A glutamate projects from a helix of ferritin from the mosquito Aedes aegypti, with hydrophobic side chains around it and a loop nearby. This surface is the target for a nanobody. All structures and binding effects described here come from prediction, and none from experiment.

Target sequence: MRPFFFFGVIAILLIYQETTRAQISEGELTDTPFFSRDCLAALHRQIVIHFDSSILYLKFAAYFAQETIDLPGFEKFFFHAADEEREKGIQLIEYALLRNLDPMDTNNFNLNYVYEMPHGLSGENALRVAIDQQNKVTKRLSELIKVCKEGNSDFYLGNHMGGDYLYMQHVKLRELDDRLNQLRQLMSVSRFGEFLYDKDHM

Starting nanobody: QVQLQESGGGLVQAGGSLRLSCAASGNTFGIRTMGWYRQAPGKEREFVAAITTIGITKYADSVKGRFTISRDNAKNTVYLQMNSLKPEDTAVYYCASLLLGYWGQGTQVTVSS

Folding the sequences together gives this model.
């Protein structure tokens, strides 16, 4: 099972990098159905959660960069994760602007990054929190898809963009699960497991 | 600040084709959503086409089916393939940074009947 799943994840990552225009919502916008208030609100919430996630992962990267912690593999991983979330938020802003929509409600734009760092954040705990956060992102995205498809409010956002982003969420969640399991397995056979995982596998 | 350099304009007969290019550099936020505007003599500048970083496109009704916008993100270059050109397509074509509301010096396209 693990070799089969691991092969599948690698193939998906290679396809994603090679065919970004084919997997990410490339396409010409057609003449539009009207854009409902509920769909716009869901789009705004999706933009916010991507930026919230970006900030959370930057806090993790900054923590692991400290000289007294010195886990540069986890630092690099979470810095990249933060970049990915920021990129998704910006892409949704670009979509809104191309639709002539307000990309966010600047009067009510409230980032919610209230995660209190536990004393001595471990790589294991950071991965678990990232899984929890990405599950929240996925739930929010599923709601966006549902709301924007209802009444044909925005077929492109609901079917094409939402579907592509949802697929990427499932790929990301699988990667996080695999990394958490690999870390735990190494920790079960070595008290230096987190350090070794950081150096060799992150 | 964004630097936008258009090229590929010229004189072409009606029914012909041209390909415009726009090399962009500078602020990475300003080169995300890129597009083309055009201005005919005595007329206001009008939207032609736009493309996001992930390839979502939008076209003015007057050019749909004839013009194709594309981009190469590795080269920070945006292209406008203009087919089935008409005399009313005659204009100065401007490359634009849609997020910053900035455009270049323009390139002349002249379609003779």
């Amino acid at each position: 099972m693990r070799p089969f799943f691991f092969f599948g994840v690698i193939a998906i990552l290679l396809i994603y990098q090679e065919t970004t225009r084919a997997q990410i919502s490339e396409g010409e916008l057609t003449d539009t159905p009207f854009f409902s208030r509920d769909c716009l609100a869901a789009l705004h919430r999706q933009i916010v959660i991507h930026f919230d996630s970006s900030i959370l992962y930057l806090k993790f990267a900054a923590y692991f960069a400290q000289e007294t912690i010195d886990l540069p593999g986890f630092e690099k991983f979470f810095f990249h994760a933060a970049d990915e979330e920021r990129e998704k938020g910006i892409q949704l802003i670009e979509y809104a602007l191309l639709r002539n929509l307000d990309p966010m409600d600047t009067n009510n734009f409230n980032l919610n990054y209230v995660y209190e760092m536990p004393h001595g954040l471990s790589g294991e705990n950071a991965l678990r929190v990232a899984i929890d956060q990405q599950n929240k992102v996925t739930k929010r995205l599923s709601e966006l898809i549902k709301v924007c498809k209802e009444g044909n409010s925005d077929f492109y956002l609901g079917n094409h963009m939402g579907g592509d982003y949802l697929y990427m969420q499932h790929v990301k969640l699988r990667e996080l699960d695999d990394r958490l399991n690999q870390l735990r397995q190494l920790m079960s056979v070595s008290r230096f497991g987190e350090f070794l995982y950081d150096k060799d596998h992150m | 600040q964004v630097q936008l350099q258009e090229s590929g304009g010229g004189l072409v007969q009606a029914g012909g084709s041209l390909r415009l290019s726009c090399a962009a550099s500078g602020n990475t936020f300003g080169i995300r959503t890129m597009g083309w505007y055009r201005q005919a003599p005595g007329k206001e500048r009008e939207f032609v086409a736009a493309i996001t970083t992930i390839g979502i496109t939008k076209y003015a009704d007057s050019v749909k089916g004839r013009f194709t916008i594309s981009r190469d993100n590795a080269k920070n270059t945006v292209y406008l393939q203009m087919n089935s050109l008409k005399p009313e397509d005659t204009a100065v074509y401007y490359c634009a940074s849609l997020l910053l509301g900035y455009w270049g010096q323009g390139t002349q396209v002249t379609v003779s009947s």

Numbering runs sequentially along each chain rather than by an antibody scheme. The glutamate is target E94, which meets R32 and T33 of the nanobody's CDR1 and T52 and T53 of its CDR2. Further along CDR2, I56 lies among hydrophobic target residues and T57 pairs with the loop's backbone. Each design mutates the template, the best nanobody so far.

The first design carries K58R, in CDR2, and gives a large predicted loss. The lysine packs against target L98 and hydrogen-bonds to its backbone, whereas the arginine variant cannot be placed with confidence. Both are positive, so the broader guanidinium group may simply fit poorly.

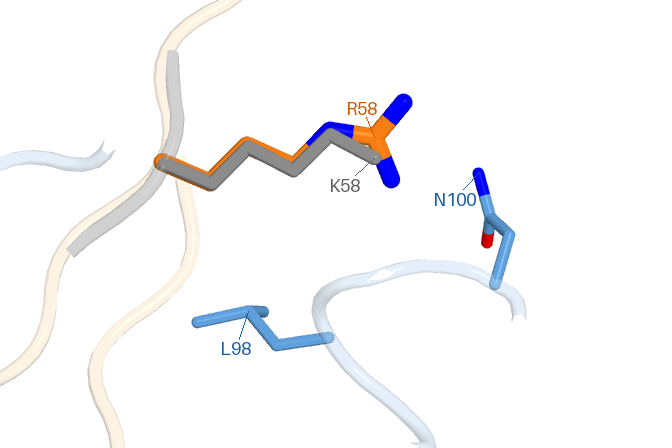
K58R on the template's pose near target L98 and N100, with the old side chain gray, the new one orange and target residues blue. These views use one predicted model apiece and draw its polar contacts as dashes; some don't hold up in repeat predictions, and the text doesn't count them.

With T33L/I56T, the modelled interaction gets much weaker and no reliable pose emerges. Leucine lacks the hydroxyl that T33 offers target E94, while threonine puts a smaller, polar group where I56 meets target S25, L29, Y95, L98, Y156 and M161. Either mutation could be responsible.

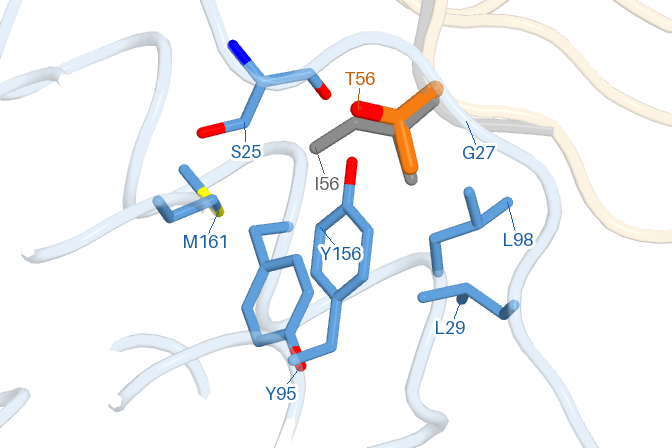
I56T on the template's pose, among target L29, Y95, L98, Y156 and M161.

R32Y is predicted to diminish binding greatly. The arginine forms salt bridges with target E87 and E94 and rests against I90. The tyrosine variant has no dependable pose, probably because a neutral ring cannot replace that charge pairing.

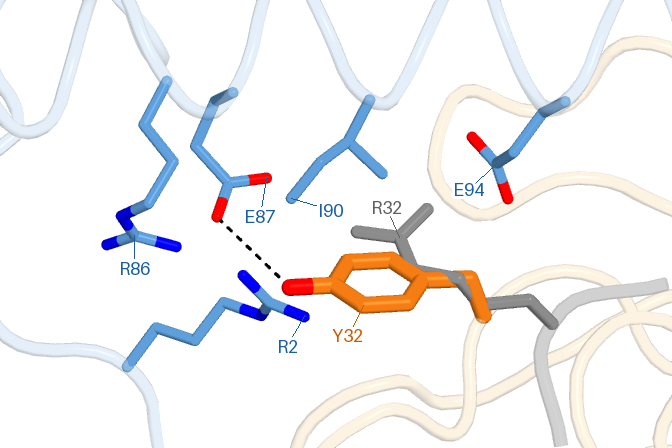
R32Y with target E87, I90 and E94.

For T52I/K58R, predicted affinity decreases. T52 lies against target E94, but the variant's placement is too uncertain to show what isoleucine does there. Since K58R is damaging alone, the result says little against I52.

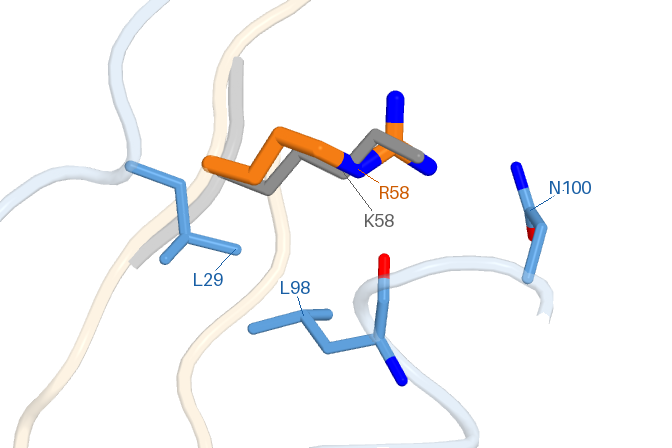
K58R on the template's pose, beside target L29, L98 and N100.

T52A/T57V/G101D brings a predicted gain and becomes the template. A52 still touches target E94. V57 gives up threonine's side-chain hydrogen bond to target G27, but keeps the backbone bonds to G27 and L29 and now packs against E28. Such backbone pairing needs no hydroxyl, which may explain why valine is accepted. In CDR3, neither G101 nor D101 makes lasting contact.

The pose also shifts. Binder F29 reaches target I90, while T33 loses its backbone bond to E94, I56 its contact with Y95 and K58 its packing on L98. No single mutation can be credited.

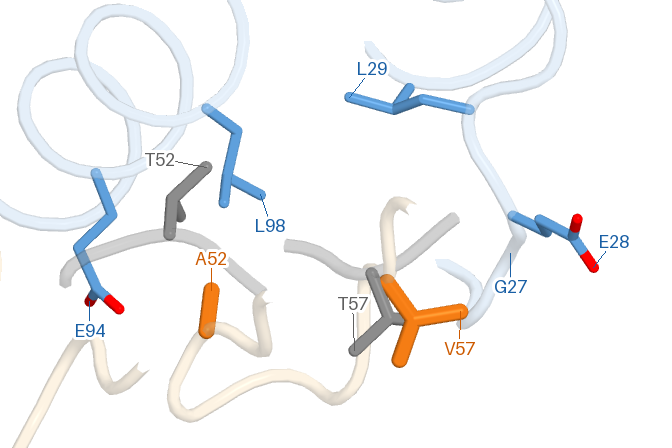
T57V and T52A with target G27, E28, L29, E94 and L98.

F29W, in CDR1, makes the modelled interaction far weaker. The phenylalanine sits against target I90, but with tryptophan no convincing complex forms. The larger ring may not fit there or may disturb CDR1.

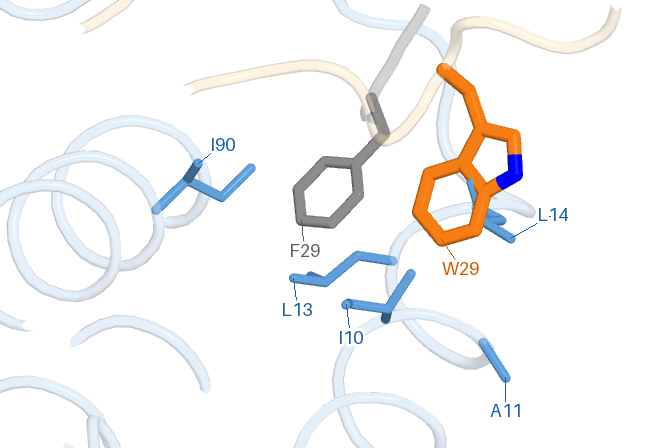
F29W on the template's pose, near target L13, L14 and I90.

T33A/T53S is predicted to boost binding, and both mutations are carried forward. A33 trades a side-chain hydrogen bond to target E94 for a backbone bond and close packing, while S53 preserves both of threonine's bonds to that glutamate. Smaller side chains may let the nanobody settle closer, as binder A50 now reaches target L98 and binder L98 reaches target L97. The gain comes although F29 leaves target I90, and R32 loses its E94 salt bridge and nears the like-charged target R86.

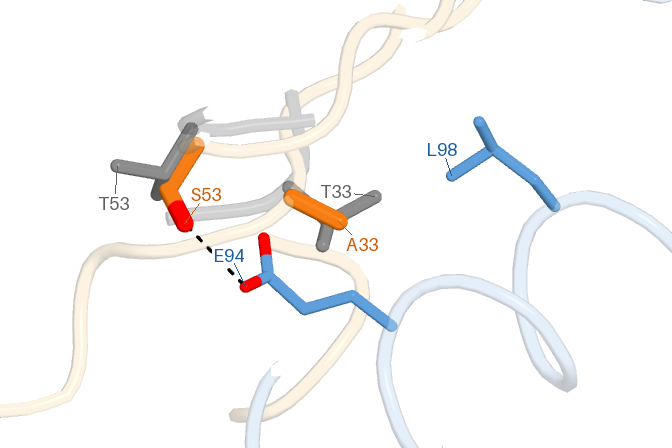
T33A and T53S with target E94 and L98.

I51K/G55S/I56F, all in CDR2, produces a large predicted loss, with no trustworthy pose. In the template, I51 only grazes target L98 and G55 brushes target S25, E26 and G27, whereas I56 nestles against L29, L98, Y156 and M161. A ring could crowd that pocket, but the new charge or the missing glycine could also distort CDR2.

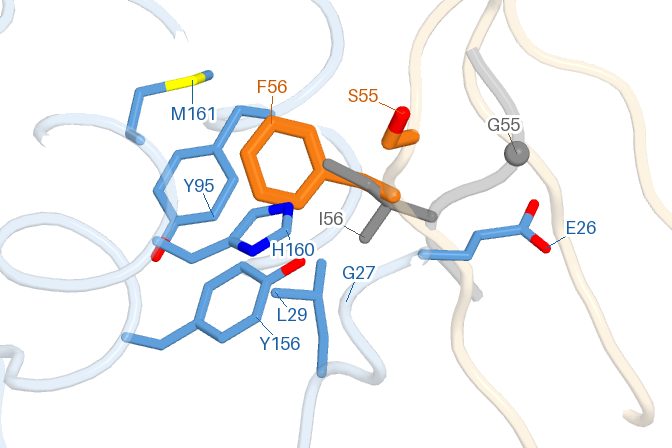
I56F and G55S with target E26, G27, L29, Y95, Y156 and M161.

With A33S/G55Q, predicted affinity decreases sharply. S33 keeps the backbone bond to target E94 and adds one through its hydroxyl. Q55 packs against target E26 and bonds to G27 backbone to backbone. Elsewhere, binder A50 loses target L98 and binder L98 loses target L97. These contacts do not readily explain so large a drop, and extra hydrogen bonds evidently do not guarantee a better design.

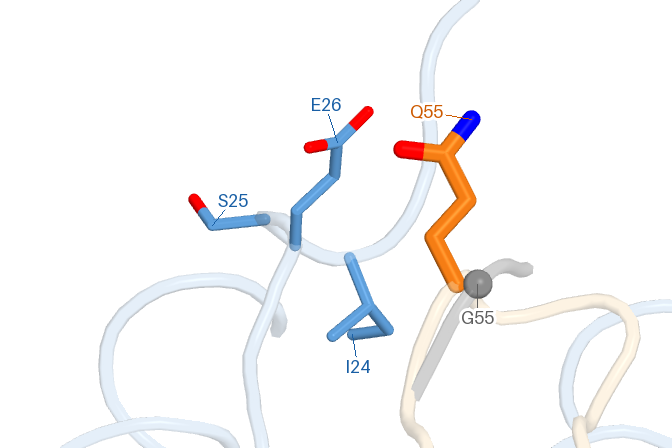
G55Q beside target I24, S25 and E26.

A33H/L99M is predicted to diminish binding severely, and the variant's position is unresolved. Histidine needs much more room than the alanine pressed against target E94. In CDR3, a flexible methionine replaces the leucine resting on target L97. Crowding at position 33 is plausible, though not tested separately.

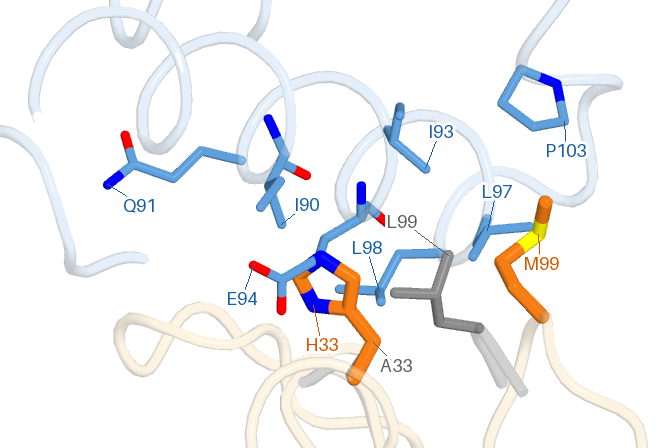
A33H and L99M on the template's pose, near target E94, L97 and L98.

R32G/I54F/L98A leaves the modelled interaction much weaker, without a credible pose. It removes the arginine paired with target E87, enlarges the isoleucine touching target S25 and Q91, and shortens the binder leucine on target L97. Losing the arginine could suffice, given R32Y, but all three may contribute.

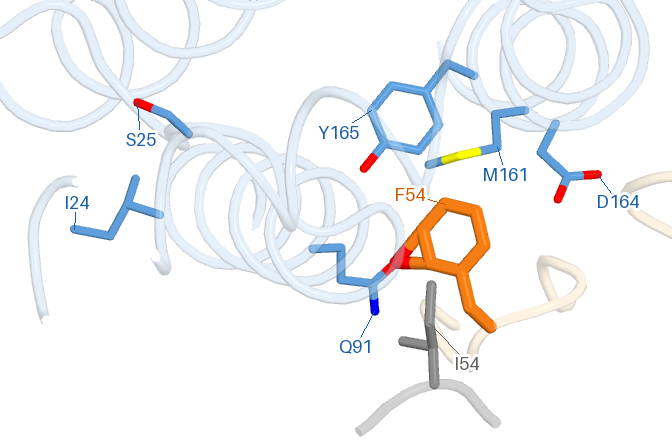
I54F with target I24, S25, Q91 and M161.

For I54T/I56N, the predicted loss is large and the placement again uncertain. Two isoleucines become polar, one beside target S25 and Q91 and the other in the pocket at L29, L98, Y156 and M161. Asparagine seems poorly suited to that pocket, since burying an amide without hydrogen-bond partners is costly.

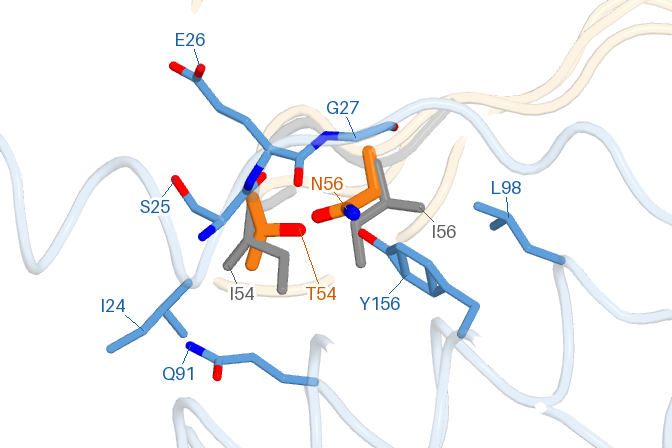
I56N and I54T on the template's pose, near target S25, Q91, L98 and Y156.

A52G causes predicted affinity to decrease steeply. The template's alanine touches target E94 and L98, while the glycine variant finds no settled pose. Deleting the methyl group probably leaves a gap and may loosen CDR2.

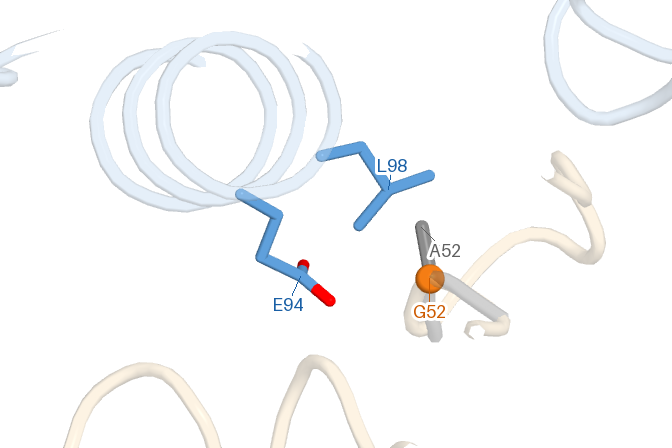
A52G on the template's pose, beside target E94 and L98.

A52I yields a predicted gain and takes over as the template. Isoleucine keeps the contacts with target E94 and L98 and extends to Y95, suggesting that it fills space alanine leaves empty. Binder F29 returns to target I90, R32 regains its E94 salt bridge and moves away from R86, and G55 bonds to the backbone of G27. A33 loses its backbone bond to E94, and A50 its contact with target L98. The earlier loss with T52I/K58R therefore most likely reflects the arginine, although the template also differed.

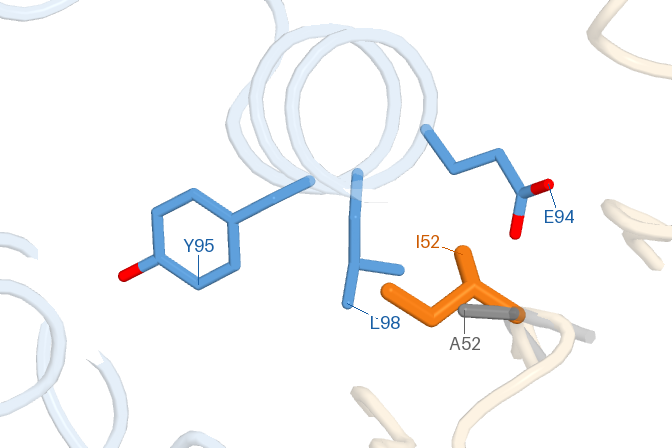
A52I with target E94, Y95 and L98.

F29Y/G55L is predicted to diminish binding strongly, and no pose is well supported. Tyrosine adds a hydroxyl to the ring against target I90, and leucine adds bulk where G55 bonds to target G27. Glycine may permit a backbone turn that other residues resist, but none of its replacements is tested alone.

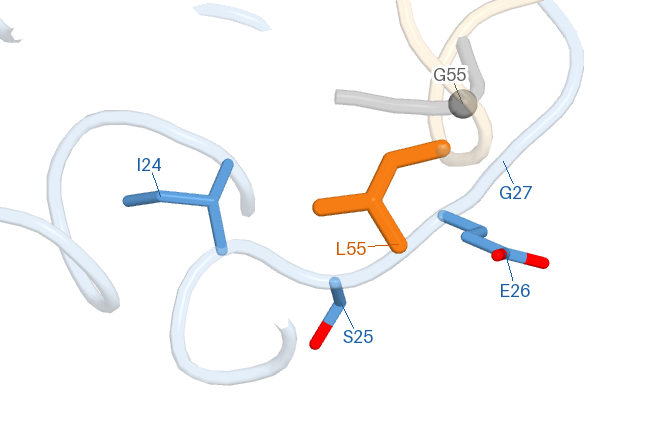
G55L on the template's pose, beside target I24, S25, E26 and G27.

With I56K, the modelled interaction gets far weaker. Of isoleucine's partners, target L29, L98, Y156 and M161, lysine retains only Y156. The pose shifts, and binder A33, I54 and G55 lose their contacts with target E94, I24 and G27, respectively. A charged side chain appears ill suited to this hydrophobic pocket.

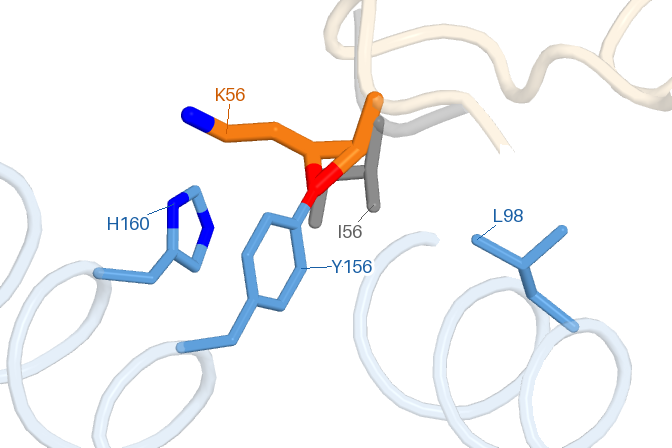
I56K with target L98, Y156 and H160, the template being laid onto the new pose.

The best design overall is the one made by A52I. Relative to the start it carries T33A/T52I/T53S/T57V/G101D, with a large predicted gain and a confidently modelled interface.

Its sequence: QVQLQESGGGLVQAGGSLRLSCAASGNTFGIRAMGWYRQAPGKEREFVAAIISIGIVKYADSVKGRFTISRDNAKNTVYLQMNSLKPEDTAVYYCASLLLDYWGQGTQVTVSS

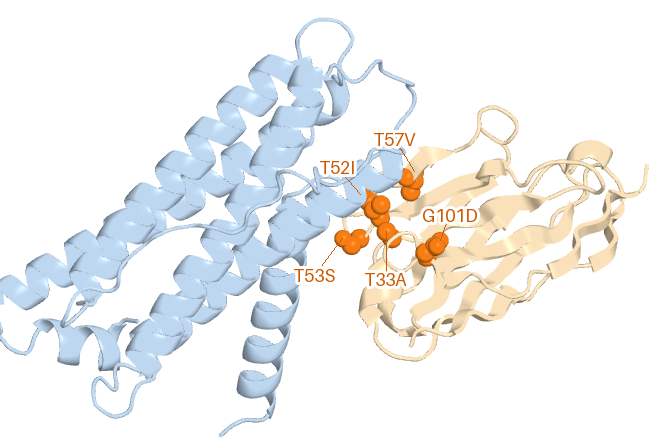
The whole final complex, with the target pale blue, the nanobody pale orange and the side chains that differ from the start as orange spheres.

Against this target, the predictions favor a binder that surrounds E94 with a positive charge and compact side chains. Binder R32 bridges target E87 and E94, S53 supplies hydrogen bonds, and A33 fits close by. The target's hydrophobic surface is best matched by isoleucine at binder position 52, against Y95 and L98, and at 56, against L29, L98, Y156 and M161. Backbone bonds from G55 and V57 hold the target loop, and K58 bonds to the backbone of target L98. At the edges, binder F29 covers target I90, I54 meets I24 and Q91, and L99 rests on L97.

The clearest mutations to avoid, each predicted to be harmful alone, are tryptophan at 29, tyrosine at 32, glycine at 52, lysine at 56 and arginine at 58. Bulk at 33, any replacement of G55, and polar or aromatic residues at 54 and 56 also look unfavorable, although that evidence comes from combined mutations.